# Mutating a nanobody against a CBS domain-containing protein

The target is a CBS domain-containing protein from Bacillales.

Target sequence: MTTALEKELISRVRSAPVIAASGTCREALWVMFQHPESKCIVVCNPENEPLGLLMSERFFLIATGRLGIGLFYRETVVNYMNRLPLIADISTPLESLRNDAMNRLEMYRNDCVVVSRSGKFVGVLYVSDLLR

Starting nanobody, numbered sequentially along the chain: QVQLQESGGGLVQPGGSLRLSCAASGFTSDFSSMNWVRQAPEKGLEWVSAISSNSDKTYYKDSVKGRFTVSRDNAKNTLYLQMNSLKPEDAAQYYCAKIDFGSPDGVSYRGQGTQVTVSS

A model of the two together, with the target as the first chain:
Amino acid sequence: MTTALEKELISRVRSAPVIAASGTCREALWVMFQHPESKCIVVCNPENEPLGLLMSERFFLIATGRLGIGLFYRETVVNYMNRLPLIADISTPLESLRNDAMNRLEMYRNDCVVVSRSGKFVGVLYVSDLLR
Amino acid sequence: QVQLQESGGGLVQPGGSLRLSCAASGFTSDFSSMNWVRQAPEKGLEWVSAISSNSDKTYYKDSVKGRFTVSRDNAKNTLYLQMNSLKPEDAAQYYCAKIDFGSPDGVSYRGQGTQVTVSS
């Protein structure tokens, strides 16, 4: 049974694609391109624990700035991911999470929030969904 | 090798509209996306929009969603960006770029760009 606190966040949580830490940047771009409804992909370990976040807009910018080089495609996602995304347990009170999200560094303030349950990836929150 | 040429830039007032074009020489594979990026003088390069090879998926930076529309005409090998309700912050050099998933090098191409200026 979902707790009352979990119900508040669950109603706002969106799915997001997952990629392994060994995933290449080519594979990450392909996954992002297959999921236009998602603003991000999440890097997880084999135990489904989140390791990092890739925002699609920022990643597409990196990809479109790399003229004529294949090295980017072969690099792994861990070289480009945010290693310190905001990760919130599904039971986190909504107002506490709003405060944490808005106190992030400016460059990350609009990044998705990664949601976990007992350390396992569940989904993401868009800042717009979090604030509504 | 794919070559891209942007056009359609110009000077408009705030709230105005422009339609950018990107002519592609060569052919486009089924496993590619066409993209718009922009660069303003005191800013870095920003990604703006993308469209899939068959036009069934479109992608927009949040700040342009609802104002900009990306489209393509595959018979003419041309990518378009319809820009409505232009703001001063949209002023930039606009480039088109290709991400080709069928190429082992994943080469992204850009032309010389086209300038969009928004002034009162």

All structures and binding outcomes here are computed, not measured.

## Step 1: F101Y + D105S + S108R

What happens when the binder's CDR3 loop takes F101Y + D105S + S108R?

Result: The variant is a far poorer predicted binder, so the starting design remains the template. There, binder F101 lies against target L29, W30 and F33, D105 skims I69, G70 and Y73, and S108 hydrogen-bonds to the T64 backbone. An added hydroxyl or a bulky arginine could crowd these sites, but the variant cannot be placed reliably, and no single mutation can be blamed.

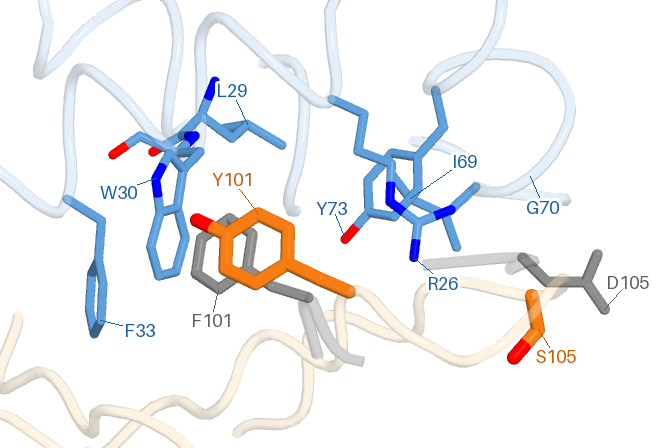
F101Y + D105S near target R26, W30, F33 and Y73, with old side chains gray, new ones orange and target residues blue. Only one of the repeated predictions is pictured each time, with dashes for its possible hydrogen bonds; only those that persist from model to model count as bonds in the text.

## Step 2: V107F

How does a larger CDR3 side chain, V107F, fare?

Result: It ranks far lower. Binder V107 has no lasting contact with the target, and the variant has no dependable binding mode, so contacts do not explain the loss.

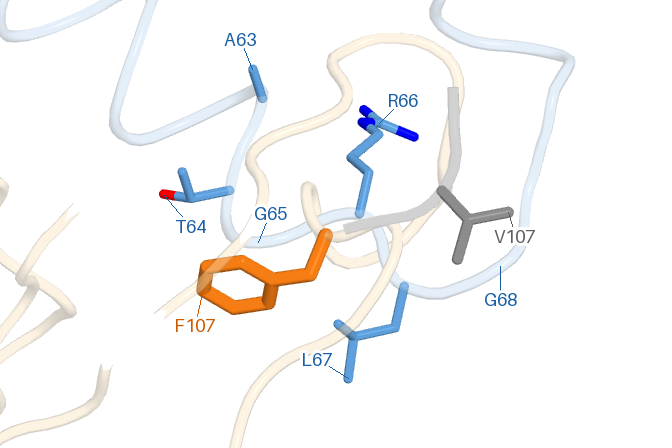
V107F overlaid on the template's pose, near target residues A63 to G68.

## Step 3: D100A

What does removing a CDR3 charge with D100A do?

Result: It is predicted to impair binding severely. Binder D100 hydrogen-bonds to target Y73 through its own backbone, which alanine also has, yet no convincing complex emerges. Perhaps the aspartate side chain helps shape the loop.

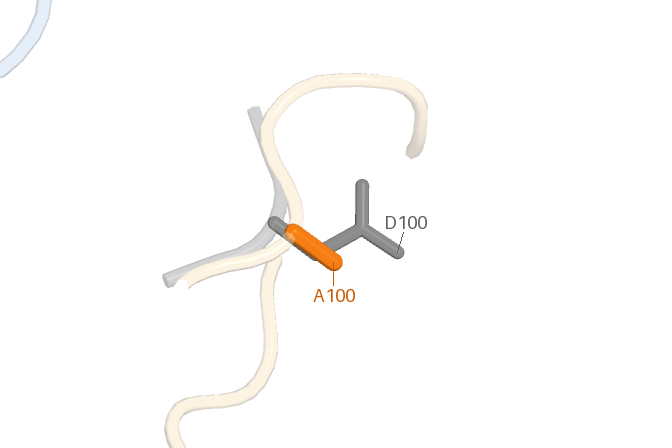
D100A, with no target residue near enough to draw.

## Step 4: Y59F

And deleting a hydroxyl in CDR2, with Y59F?

Result: The predicted effect is strongly negative. Binder Y59 rests on target F33 and P36 and hydrogen-bonds to the F33 backbone. Phenylalanine cannot make that bond, which may matter in this template, although the variant's placement is too uncertain to tell.

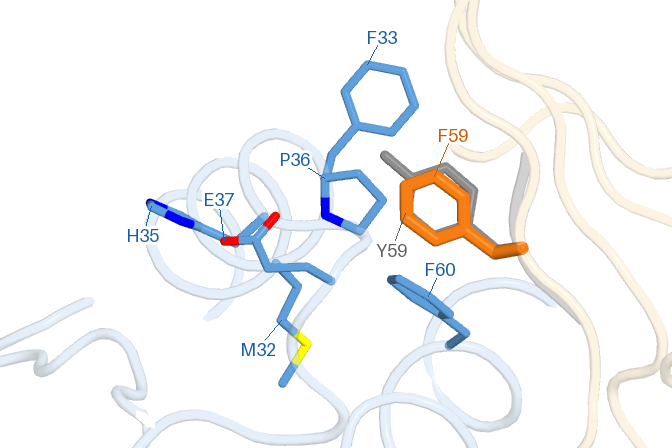
Y59F overlaid on the template's pose, near target F33, P36 and F60.

## Step 5: S32E + K57Q + D100L

What follows from S32E + K57Q + D100L, a mutation in each CDR?

Result: The calculation heavily disfavors the set. In the template, binder S32 makes no stable contact, K57 leans on target Q34 and P36, and the D100 backbone bonds to Y73. The variant finds no clear binding mode. Losing D100 again is a plausible cause, but the other mutations may contribute.

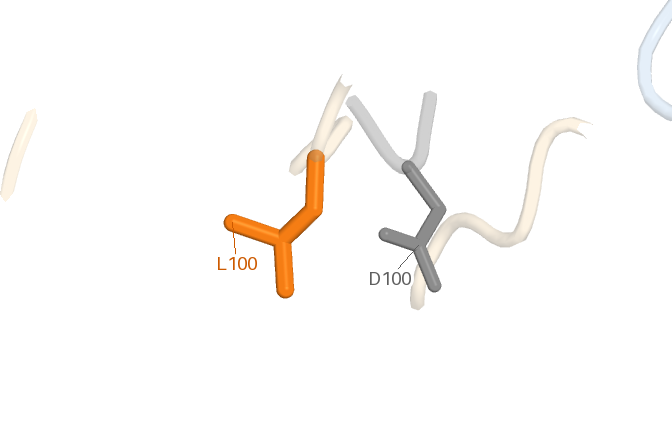
D100L, with no target residue within drawing distance.

## Step 6: F101S

How does F101S, trading a ring for a small polar group, compare?

Result: It is a much poorer predicted binder. Serine could in principle keep the backbone hydrogen bond to target R26, but cannot cover L29, W30 and F33. With no trustworthy complex to inspect, lost hydrophobic burial is an inference.

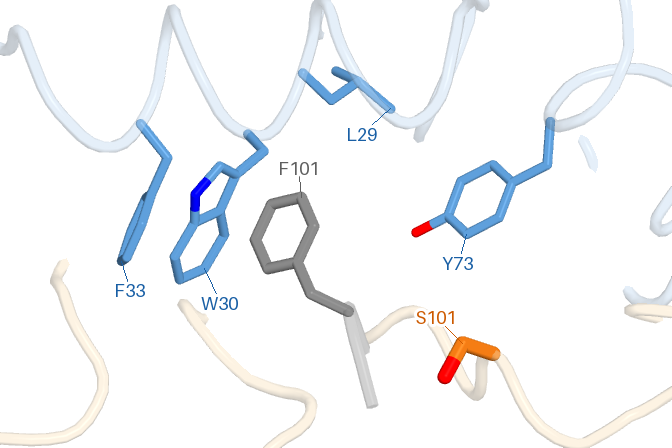
F101S overlaid on the template's pose, beside target L29, W30, F33 and Y73.

## Step 7: M34D + Y59F + V107F

What if a CDR1 mutation joins two earlier ones, giving M34D + Y59F + V107F?

Result: The combination ranks higher and becomes the template. Binder F59 gives up the hydrogen bond, stays against target F33 and P36, and reaches F60, a nonpolar neighbor suited to its ring. Binder F107 only grazes target Y73, and position 34 has no steady contact before or after.

Y59F and V107F each rank far lower alone, so their effects evidently depend on context. M34D might alter how the loops sit, but it is not tested alone, and contacts do not explain the reversal.

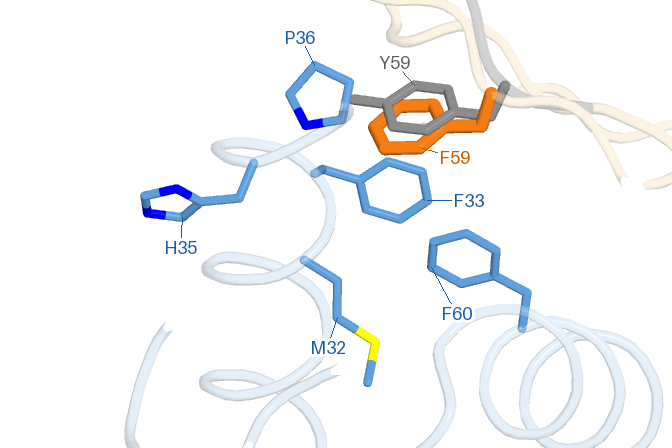
Y59F beside target F33, P36 and F60.

## Step 8: I99W + D100Y + G106P

What comes of adding rings to CDR3 through I99W + D100Y + G106P?

Result: The predicted effect is large and negative. In the template, binder I99 sits against target A63 and T64, while D100 bonds to Y73 and G106 brushes it. No reliable complex remains. Tryptophan may be too large, proline may restrict the loop, and D100 is again replaced; these causes cannot be separated.

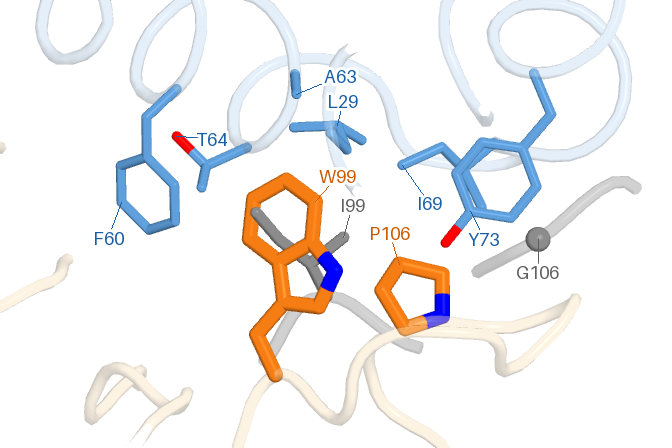
I99W + G106P near target A63, T64, I69 and Y73.

## Step 9: S103T

What does an extra methyl group, S103T, do in CDR3?

Result: It is predicted to improve binding and is carried forward. Binder S103 only skims target R26 and Y73, whereas T103 hydrogen-bonds to R26 through its backbone. The branched side chain may favor a loop shape that allows this bond.

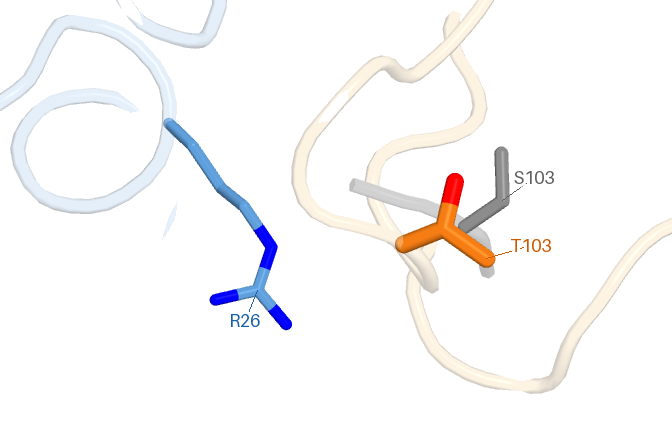
S103T beside target R26.

## Step 10: P104E

How about an acid next door, P104E?

Result: The ranking is essentially unchanged, and the template keeps P104. Proline lightly touches target R26, Y73 and R74; glutamate does likewise and also brushes G70. No salt bridge forms despite the arginines, a reminder that nearby opposite charges need not pair.

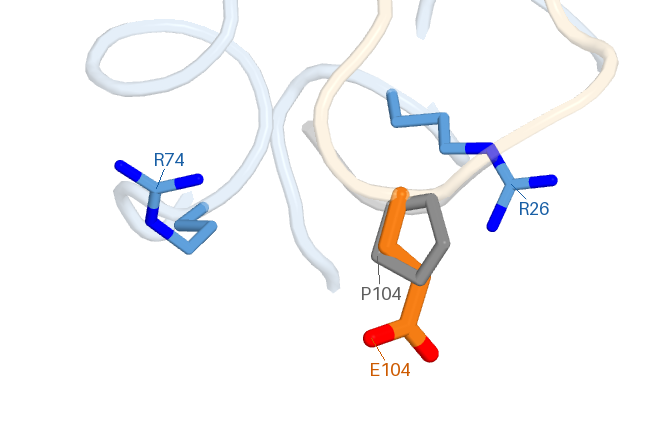
P104E near target R26 and R74.

## Step 11: F59Y + P104E + S108D

Where does F59Y + P104E + S108D land?

Result: It ranks far below the template. Binder Y59 regains its bond to the target F33 backbone but leaves F60, and E104 stays peripheral. Binder D108 trades serine's hydrogen bonds with target A63, G68 and Y73 for contact with T64 and L67 and a bond to the G65 backbone.

Elsewhere, binder A50 meets target F33, but F101 loses Y73 and T103 loses its bond to R26. This suggests a shifted CDR3, possibly from S108D, though that mutation is not isolated.

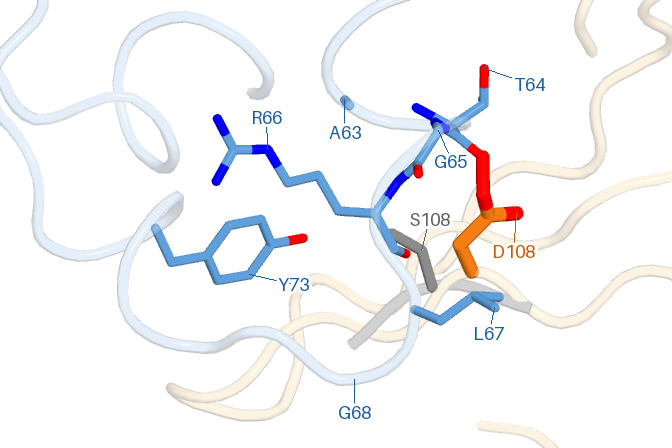
S108D beside target residues A63 to G68 and Y73.

## Step 12: Y109I

What is the effect of Y109I, at the end of CDR3?

Result: It is strongly disfavored by the calculation. Binder Y109 merely grazes target L67, and the variant cannot be positioned with confidence. So slight a contact does not explain the drop; the tyrosine may support the binder's own structure.

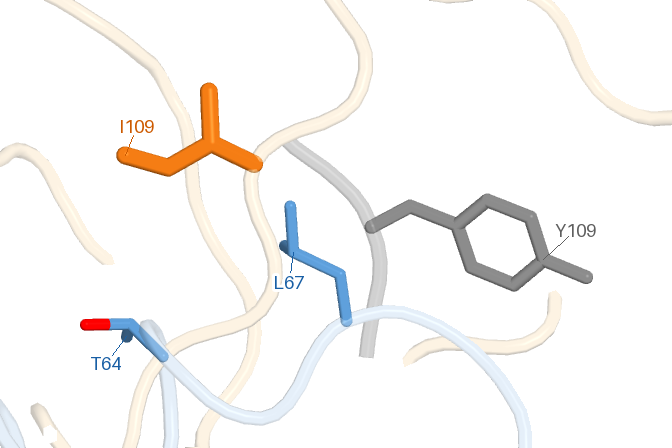
Y109I overlaid on the template's pose, near target T64 and L67.

## Step 13: S52L

What happens when S52L makes a polar CDR2 position hydrophobic?

Result: The variant is a better predicted binder and becomes the template. Binder S52 hardly reaches target F33, whereas leucine settles against the ring, plausibly burying more nonpolar surface. Binder K57 also gains a hydrogen bond to target Q34 and S108 meets I69, although F59 loses contact with F60.

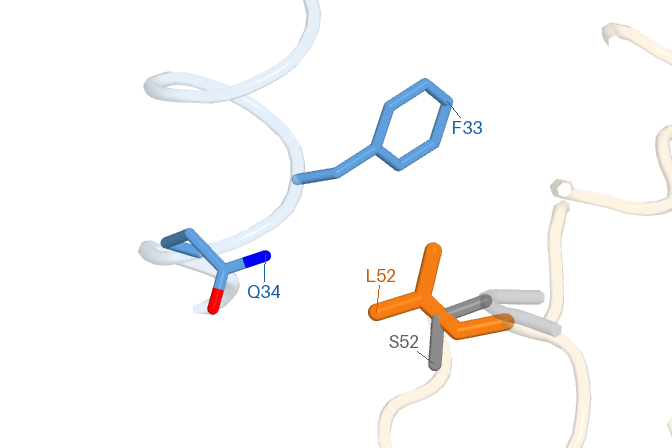
S52L beside target F33 and Q34.

## Step 14: F59Y + T103S + F107L

How do two reversions and a leucine, F59Y + T103S + F107L, compare?

Result: Together they are predicted to impair binding. Binder Y59 recovers its bond to the target F33 backbone, and K57 gains one to the Q34 backbone. Binder position 103 loses a faint touch on target Y73, while 107 skims I69 either way. The contacts do not clearly explain the decline, and added hydrogen bonds do not guarantee a higher rank.

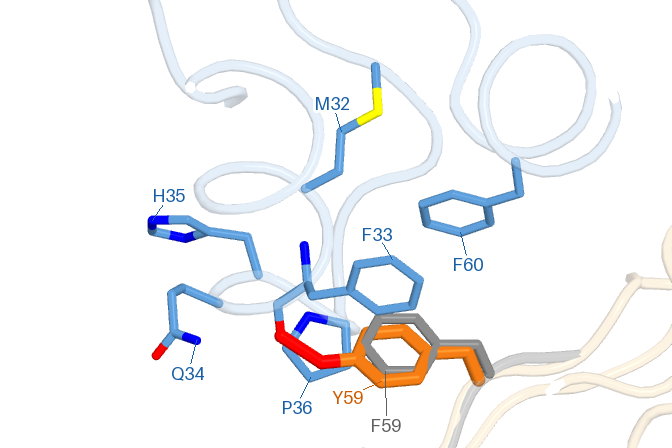
F59Y near target F33, Q34, P36 and F60.

## Step 15: A97Y

What does A97Y do at the base of CDR3?

Result: It ranks much lower. Binder A97 fits against target T64, whereas tyrosine holds no steady contact. Binder S108 loses its bond to the target A63 backbone and its contact with I69, although F101 gains a backbone bond to Y73. The ring probably does not fit and displaces the loop.

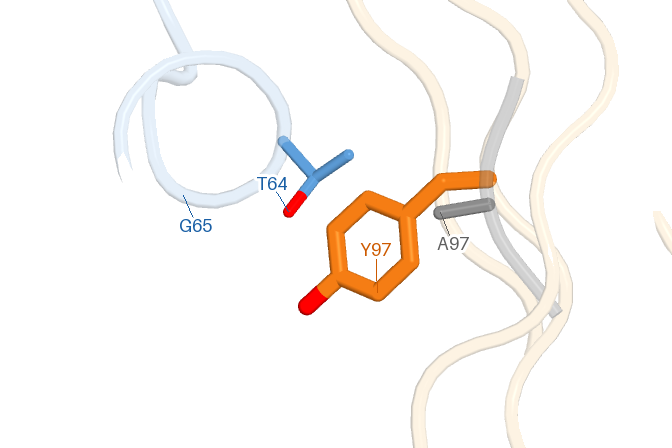
A97Y near target T64 and G65.

## What does this target want from a binder?

The best design comes from step 13 and carries M34D + S52L + Y59F + S103T + V107F. It is a far better predicted binder than the start, with an interface modelled at moderate confidence.

Final sequence: QVQLQESGGGLVQPGGSLRLSCAASGFTSDFSSDNWVRQAPEKGLEWVSAILSNSDKTFYKDSVKGRFTVSRDNAKNTLYLQMNSLKPEDAAQYYCAKIDFGTPDGFSYRGQGTQVTVSS

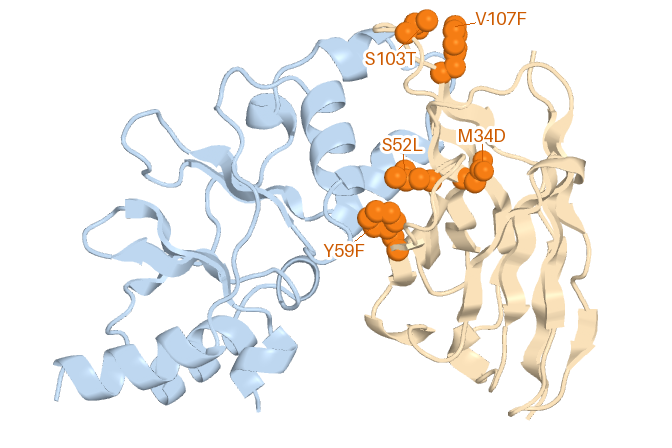
The final complex, with the target pale blue, the binder pale orange and side chains that differ from the start as orange spheres.

The predictions favor nonpolar cover for target L29, W30, F33 and P36, supplied by binder F31, L52, F59 and F101. Leucine at 52 and threonine at 103 are each favored as single mutations, although the T103 bond to R26 does not persist. F59 and F107 are favored only in combination with D34.

In the binder's framework, the model places hydrophobic L45 and W47 on target L61, while K61 and D62 form salt bridges with target E57 and K39, respectively; these positions are untested. Around target A63 and T64, the predictions favor keeping small A97, aliphatic I99 and hydrogen-bonding S108. Binder D100 and D105 tie CDR3 to target Y73, G70 and R74 through backbone bonds and the D105 salt bridge.

The calculation disfavors replacing binder D100, shrinking F101 to serine, putting tyrosine at 97 and exchanging Y109 for isoleucine.